A binder at this site has to cover greasy side chains from helices and strands while also accommodating the glutamates and polar backbone among them. The target is a DUF6894 domain-containing protein from Methylobacterium, possibly a single domain of the full protein, and the binder is a nanobody. Every structure and effect described here comes from a computer model, and none has been measured.

Target sequence: MPRFFGHMHTPAGIEVDRTGLEFPSFEAAYLAICQCIMEIMSEADVRKILPERCWFEITDAAGRCLMKVPFAEAVEQALRALRDAARR

Starting nanobody: QVQLQESGGGLVQPGGSLRLSCAASGSTSSINAMGWYRQVPGKERELVATIFNSGLPIFADSARGRFTISRGNAKNTVYLQMNNLKPEDTAVYYCWSLGYRGGFTGTWGQGTQVTVSS

Co-folded model of the target and the binder:
């Protein structure tokens, strides 16, 4: 399984992921990043996180940027997916 | 560090039920979600279900309506209840955990075999 890295960009700086995690595909890594964003944002009121100022950078093992995932976009997409799942 | 131990796999007839368990130990306070993937030989692992710390579940379309995911009271154990099993559900089922603290902190279990055959 390929290894992917998630770097979190905030106004305070970049949380560099030096470990990474193996996923069966990029799509699985993207889903995991969205799940991480959802959990981080569930604490946002206490932590006063501004989603428009935060984003994840997903890289492969060579350090190539595969995608940038803004917190605001991921939260909206995850909420939409959860509403669709509840209807089905 | 988190360690995962799956149990509950086995051989079952079509239409039968199985309950998989996954127990997490070690640094479990860092876990944000737990769940299940499955793998048929020669294919990629695919999502079955995941459950957040809040208790909110997400299911793949193939699992919706037949499978249920839940957490134990201590939130260190996740269960996958599989009902109305079909031969197409035959796979190795992997527990996985997900967290983020200065990088990904998740891990994969070793897998448990589920075989649905008459």
């Amino acid at each position: 399984m390929p290894r992917f890295f998630g770097h979190m960009h905030t106004p305070a700086g970049i949380e560099v992921d030096r470990t990474g995690l193996e996923f069966p595909s990029f799509e699985a890594a993207y889903l995991a990043i969205c799940q991480c964003i959802m959990e981080i944002m569930s604490e946002a009121d206490v932590r006063k996180i501004l989603p428009e100022r935060c984003w994840f950078e997903i890289t492969d093992a060579a350090g190539r940027c595969l995608m940038k995932v803004p917190f605001a976009e991921a939260v909206e997409q995850a909420l939409r997916a959860l509403r669709d799942a509840a209807r089905r | 560090q988190v360690q995962l131990q799956e149990s509950g796999g086995g051989l079952v007839q079509p239409g039968g039920s199985l309950r998989l368990s996954c127990a997490a130990s070690g640094s479990t306070s860092s876990i944000n979600a737990m769940g299940w993937y499955r793998q048929v030989p020669g294919k990629e692992r695919e999502l079955v279900a995941t459950i957040f710390n809040s208790g909110l579940p997400i299911f793949a379309d193939s699992a919706r309506g037949r499978f249920t995911i839940s957490r134990g009271n201590a939130k260190n154990t996740v269960y996958l209840q599989m009902n109305n099993l079909k031969p197409e559900d035959t796979a190795v089922y992997y527990c996985w955990s997900l967290g983020y603290r200065g990088g990904f902190t998740g891990t994969w279990g070793q897998g448990t075999q589920v075989t649905v055959s008459s």

Numbering runs sequentially along each chain, without an antibody scheme. Mutations are always in the nanobody, and each candidate is made from and compared with the parent, the best design so far.

The first candidate is F104->I, in CDR3. The phenylalanine lies against target F5, G20, L21, F23 and I33, and its backbone hydrogen-bonds to target D17. The mutation is predicted to diminish binding. Isoleucine keeps most of these partners, but nanobody Y100 loses its bond to the target M8 backbone. A smaller, branched side chain probably fills this hydrophobic pocket less well and unsettles the loop.

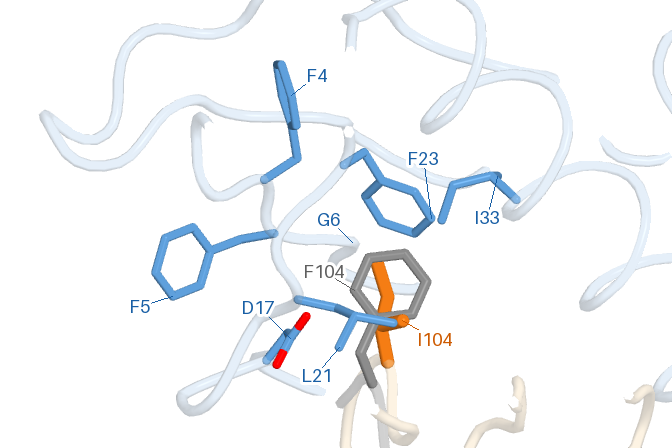
F104->I near target F5, L21, F23 and I33, with the old side chain gray, the new one orange and target residues blue. In every panel, a dashed line is a polar contact in that particular model; some don't hold up in repeat predictions, and the text doesn't count them.

In N32->K + S97->L, the CDR1 asparagine rests against target E39, and the CDR3 serine has no steady target contact. The pair comes out ahead in the prediction and becomes the parent. K32 lies along target C36 and E39 and forms a salt bridge with target E43, while L97 only grazes target L21. Nanobody S54 also gains a hydrogen bond to target E39. A positive charge suits this acidic stretch of helix, though neither mutation is tested alone.

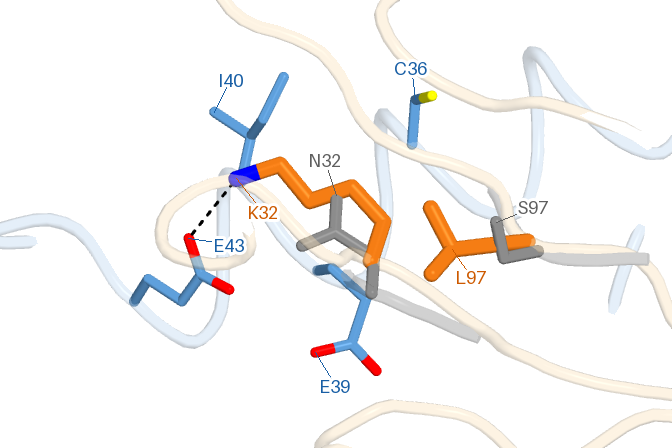
N32->K + S97->L, with target C36, E39, I40 and E43.

A33->R + L56->Y changes a CDR1 alanine that brushes target Q35 and a CDR2 leucine that brushes target L82. The modelled interaction gets much weaker. No reliable binding arrangement emerges, so crowding by either larger side chain is only a guess.

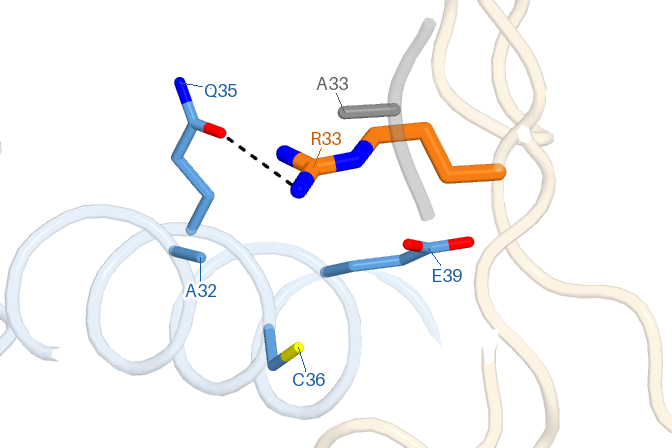
A33->R, with target A32, Q35, C36 and E39.

F104->L replaces the ring nestled among target F4, F5, G6, D17, G20, L21, F23 and I33. This candidate falls behind in the prediction. Leucine keeps the backbone bond to target D17 but packs only against target F5, L21 and I33. As with isoleucine, hydrophobicity alone seems unable to replace a broad, flat ring.

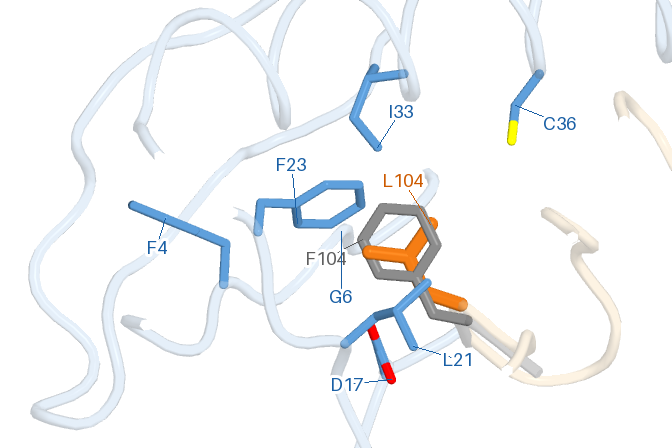
F104->L, with target F4, G6, L21, F23 and I33.

G106->I adds a side chain to a CDR3 glycine in faint contact with target L21. Predicted binding drops sharply, and the model cannot place the nanobody with confidence. There may be no room for bulk here, or the loop may need glycine's backbone freedom.

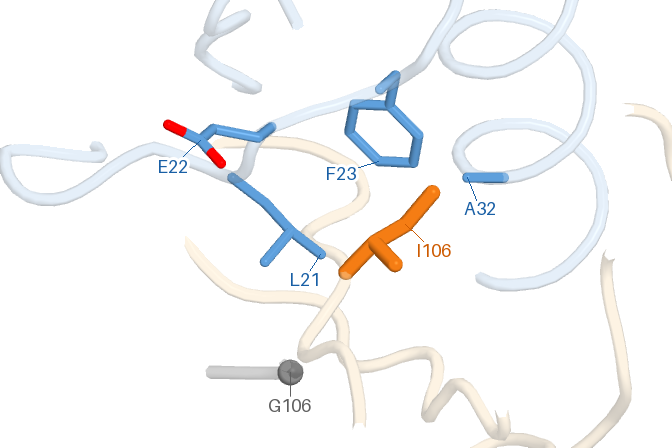
G106->I laid onto the parent's pose, with target L21, E22, F23 and A32.

A33->L + Y100->T pairs the alanine near target Q35 with a CDR3 tyrosine. Y100 hydrogen-bonds to the backbone of target G6, M8 and E15 and packs against target G6, M8, C36 and F56. The candidate comes out far behind in the prediction. The nanobody binds in a different orientation, with T100 bonding to target Q35 and E39 and L33 skimming target M38 and L79. Loss of the tyrosine anchor is a plausible cause, but the two effects cannot be separated.

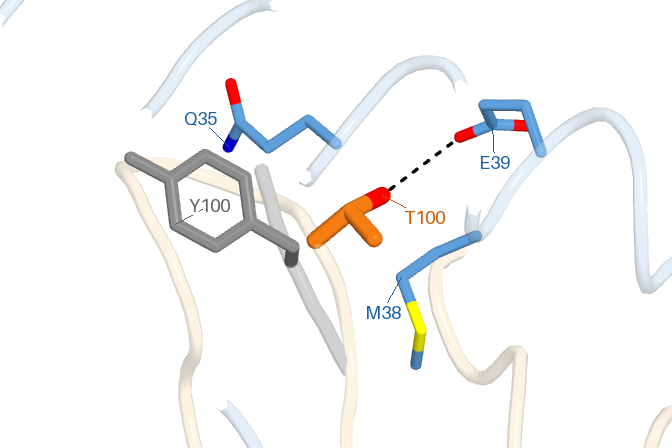
Y100->T, with the parent laid onto the new pose, near target Q35, M38 and E39.

In W96->S + L97->Y, both in CDR3, the tryptophan leans on target A32 and Q35, and the leucine grazes target L21. Together they are predicted to diminish binding greatly. Neither new residue holds a steady target contact, the nanobody shifts, and its T50 loses a hydrogen bond to target Q35. Either mutation could be disturbing the base of the loop.

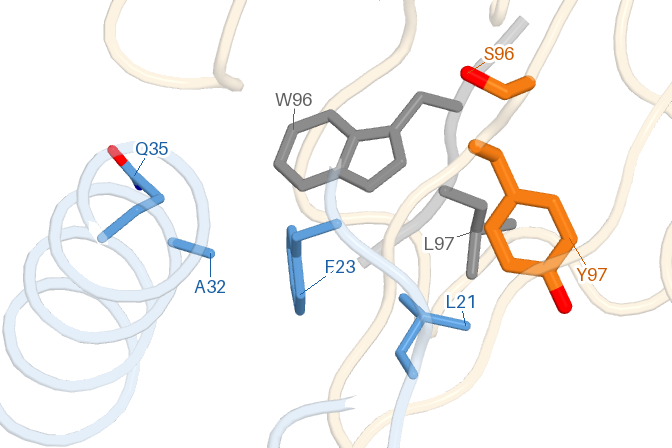
W96->S + L97->Y, with target L21, F23, A32 and Q35.

Y100->F removes only the hydroxyl that bonds to the backbone of target G6, M8 and E15. The modelled interaction becomes far weaker. The ring still meets target G6, M8, C36 and F56, but those bonds are gone, as is one from nanobody S54 to target E39. The hydroxyl probably satisfies backbone groups that are costly to bury unpaired.

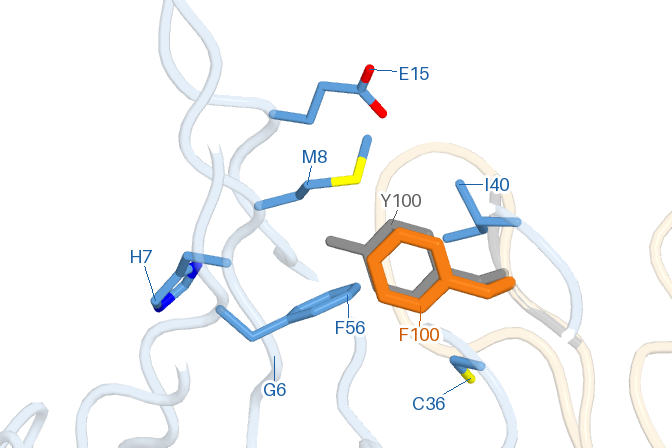
Y100->F, with target G6, M8, E15, C36 and F56.

W96->Q changes the tryptophan over target A32 and Q35 on its own. It is predicted to boost binding and is carried forward. Glutamine makes only glancing contact with target F23, while nanobody F104 now reaches target A32. Less bulk may let the loop settle, although the earlier serine candidate, with its second mutation, gives no support for shrinking this position freely.

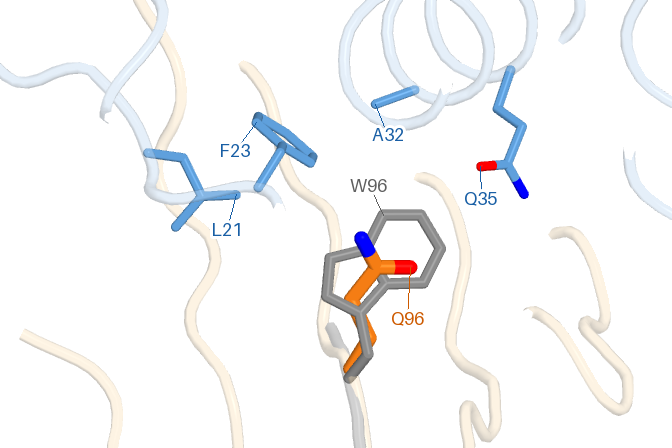
W96->Q, with target L21, F23, A32 and Q35.

Y100->F is next applied to the Q96 parent, whose tyrosine bonds to the backbone of target G6 and M8. It lands far behind in the prediction. The ring stays against target M8, C36 and F56 without the hydrogen bonds, so the apparent need for the hydroxyl holds in both parents.

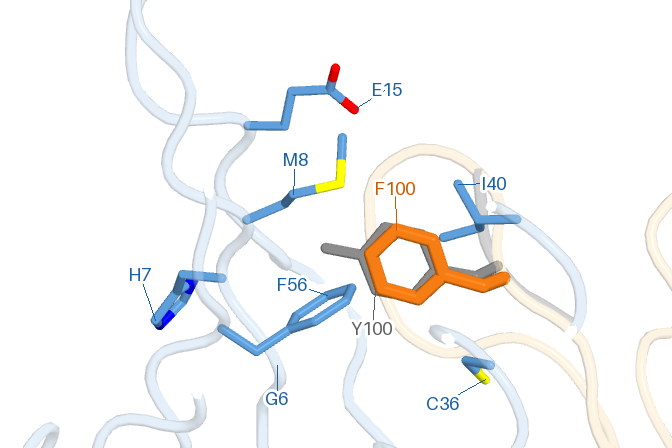
Y100->F in the Q96 parent, with target G6, M8, C36 and F56.

Y100->L swaps the same tyrosine, set against target G6, M8, C36 and F56, for an aliphatic residue. Modelled binding is greatly diminished, and no dependable complex forms. Leucine presumably lacks both the reach and the polar tip to serve as an anchor.

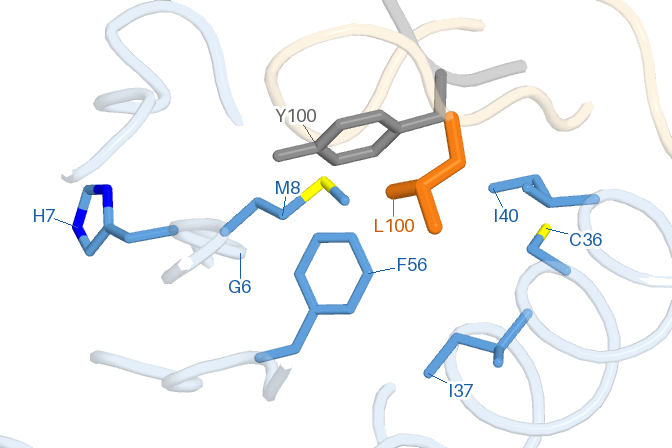
Y100->L, with target G6, M8, C36 and F56.

T50->Y alters a CDR2 threonine that hydrogen-bonds to target Q35. The predicted interaction weakens a great deal. The nanobody shifts, leaving Y50 just within reach of target L21 and pulling framework R45 off target M1 and P24. The ring is probably too large for the space beside the helix.

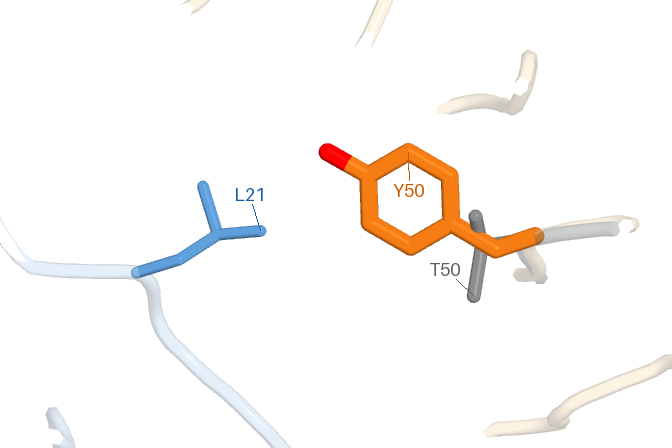
T50->Y, with the parent laid onto the new pose, near target L21.

S54->H changes a CDR2 serine that bonds to target E39 through both backbone and side chain. Predicted binding is essentially unchanged, and the parent stays. Histidine keeps both kinds of bond and adds packing against the glutamate, while nanobody D61 loses contact with target A86 and R87. Either hydrogen-bond donor seems adequate here.

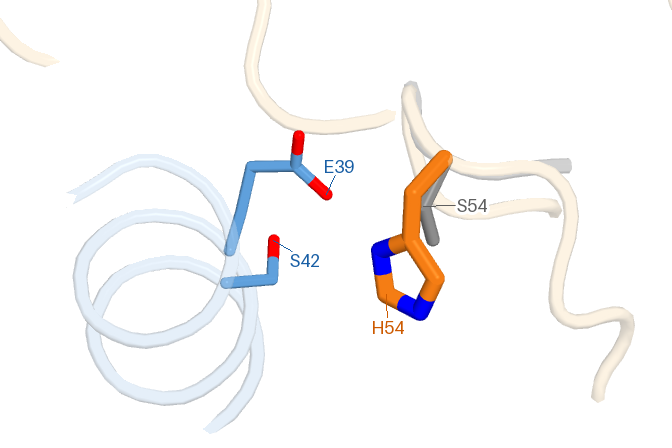
S54->H, with target E39 and S42.

L56->T + F104->L combines a leucine that now has no steady target contact with the ring in the pocket around target F5, L21, F23 and I33. In the prediction, the pair comes out far behind. T56 finds no partner, and L104 loses target F5, G6, G20 and A32. Poorer pocket filling fits the earlier leucine result, but the larger drop could reflect T56 or the changed parent.

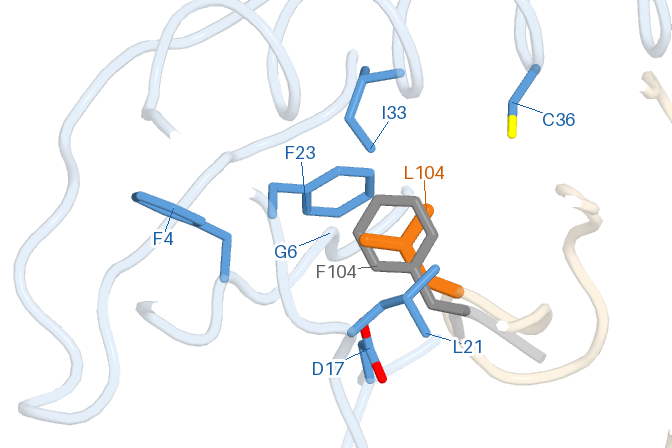
F104->L, with target F4, G6, L21, F23 and I33.

Y100->V puts a short, branched residue in place of the tyrosine bonded to target G6 and M8. This is predicted to diminish binding severely. The nanobody adopts another orientation, with valine against target Q35 and M38. Like threonine, it is probably too short to reach the strand backbone, and it has no hydroxyl to offer.

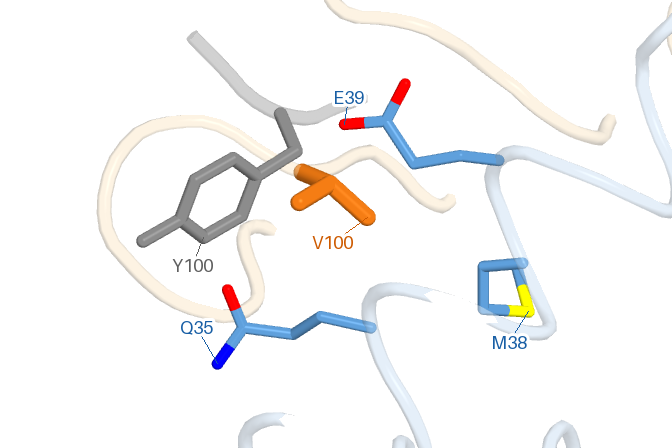
Y100->V, with the parent laid onto the new pose, near target Q35, M38 and E39.

L98->F enlarges a CDR3 leucine seated on target A32, Q35 and C36. The modelled interaction gets weaker. Phenylalanine keeps these partners and adds target L21, but nanobody K32 leaves target C36 and nanobody S54 loses a bond to target E39. The extra bulk may nudge neighbouring loops away from the helix.

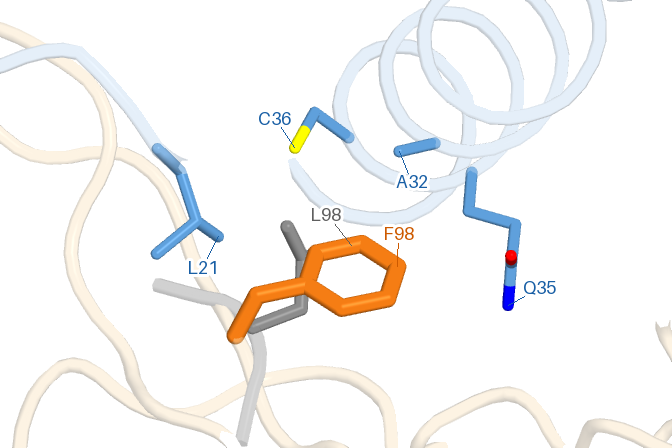
L98->F, with target L21, A32, Q35 and C36.

F52->M replaces a CDR2 ring that touches target Q35, M38, E39 and L82. The candidate comes out ahead in the prediction and becomes the parent. Methionine keeps the contacts with target Q35, M38 and E39 but gives up target L82, and framework Y37 regains target P24. A flexible chain may follow the helix surface better, though the contacts alone do not explain the gain.

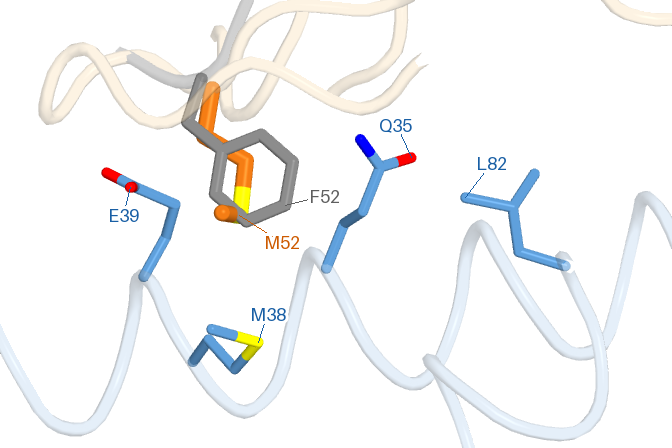
F52->M, with target Q35, M38, E39 and L82.

G106->L changes the glycine that skims target L21. Predicted binding falls steeply, with no trustworthy placement of the nanobody. Leucine and isoleucine fare alike, which suggests that the trouble is added bulk or lost flexibility, whatever the branching.

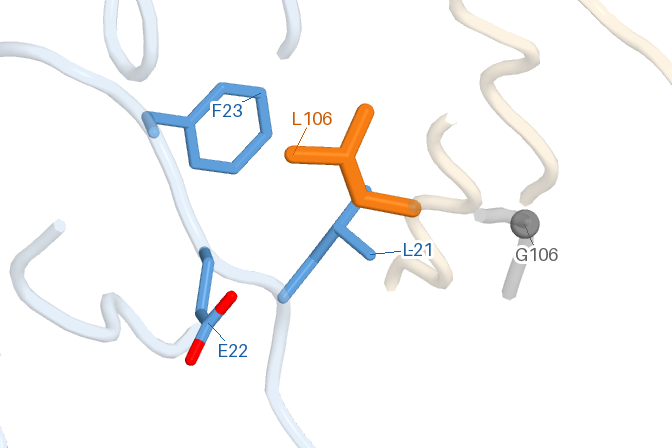
G106->L laid onto the parent's pose, with target L21, E22 and F23.

L56->F + F104->Y alters a leucine in light contact with target M38 and the ring enclosed by target F4, F5, G6, G20, L21, F23 and I33. The modelled interaction is much weaker, and the complex has no well-defined arrangement. A hydroxyl may be unwelcome in this greasy pocket, but the new ring at nanobody position 56 could also be responsible.

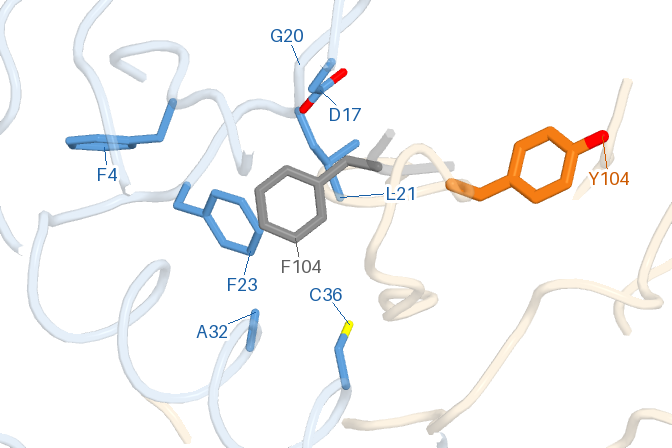
F104->Y laid onto the parent's pose, with target F4, G20, L21 and F23.

The best design overall carries N32->K + F52->M + W96->Q + S97->L. It comes out far ahead of the starting nanobody in the prediction, and its interface is modelled with confidence.

Final nanobody: QVQLQESGGGLVQPGGSLRLSCAASGSTSSIKAMGWYRQVPGKERELVATIMNSGLPIFADSARGRFTISRGNAKNTVYLQMNNLKPEDTAVYYCQLLGYRGGFTGTWGQGTQVTVSS

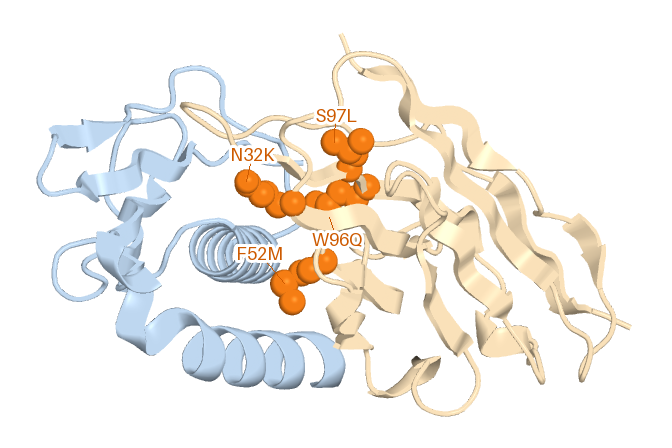
The final complex, with the target pale blue, the nanobody pale orange and side chains that differ from the start as orange spheres.

For this target, the predictions favor two aromatic anchors in CDR3. Nanobody position 100 calls for tyrosine, with its ring against target M8, C36 and F56 and its hydroxyl on the strand backbone at target G6. Position 104 does best as phenylalanine, filling the pocket around target F5, L21, F23 and I33 while its backbone bonds to target D17.

Along the target helix, the predictions favor moderately sized nanobody side chains: leucine at 98 over target A32 and C36, threonine at 50 bonding to target Q35, methionine at 52 against target M38, and glutamine over tryptophan at 96. The acidic stretch suits a donor at 54 for target E39 and a lysine at 32 for target E43, the latter tested only together with L97. At the edges, framework Y37, R45 and W108 rest on target P24, and framework E44 forms a salt bridge with target R88.

The changes to avoid, as modelled, are removing the Y100 hydroxyl, trading F104 for an aliphatic residue, adding bulk at G106, and placing rings at 50 or 98. Mutations at nanobody positions 33 and 56 appear only in pairs that fare poorly, so their individual effects remain unknown.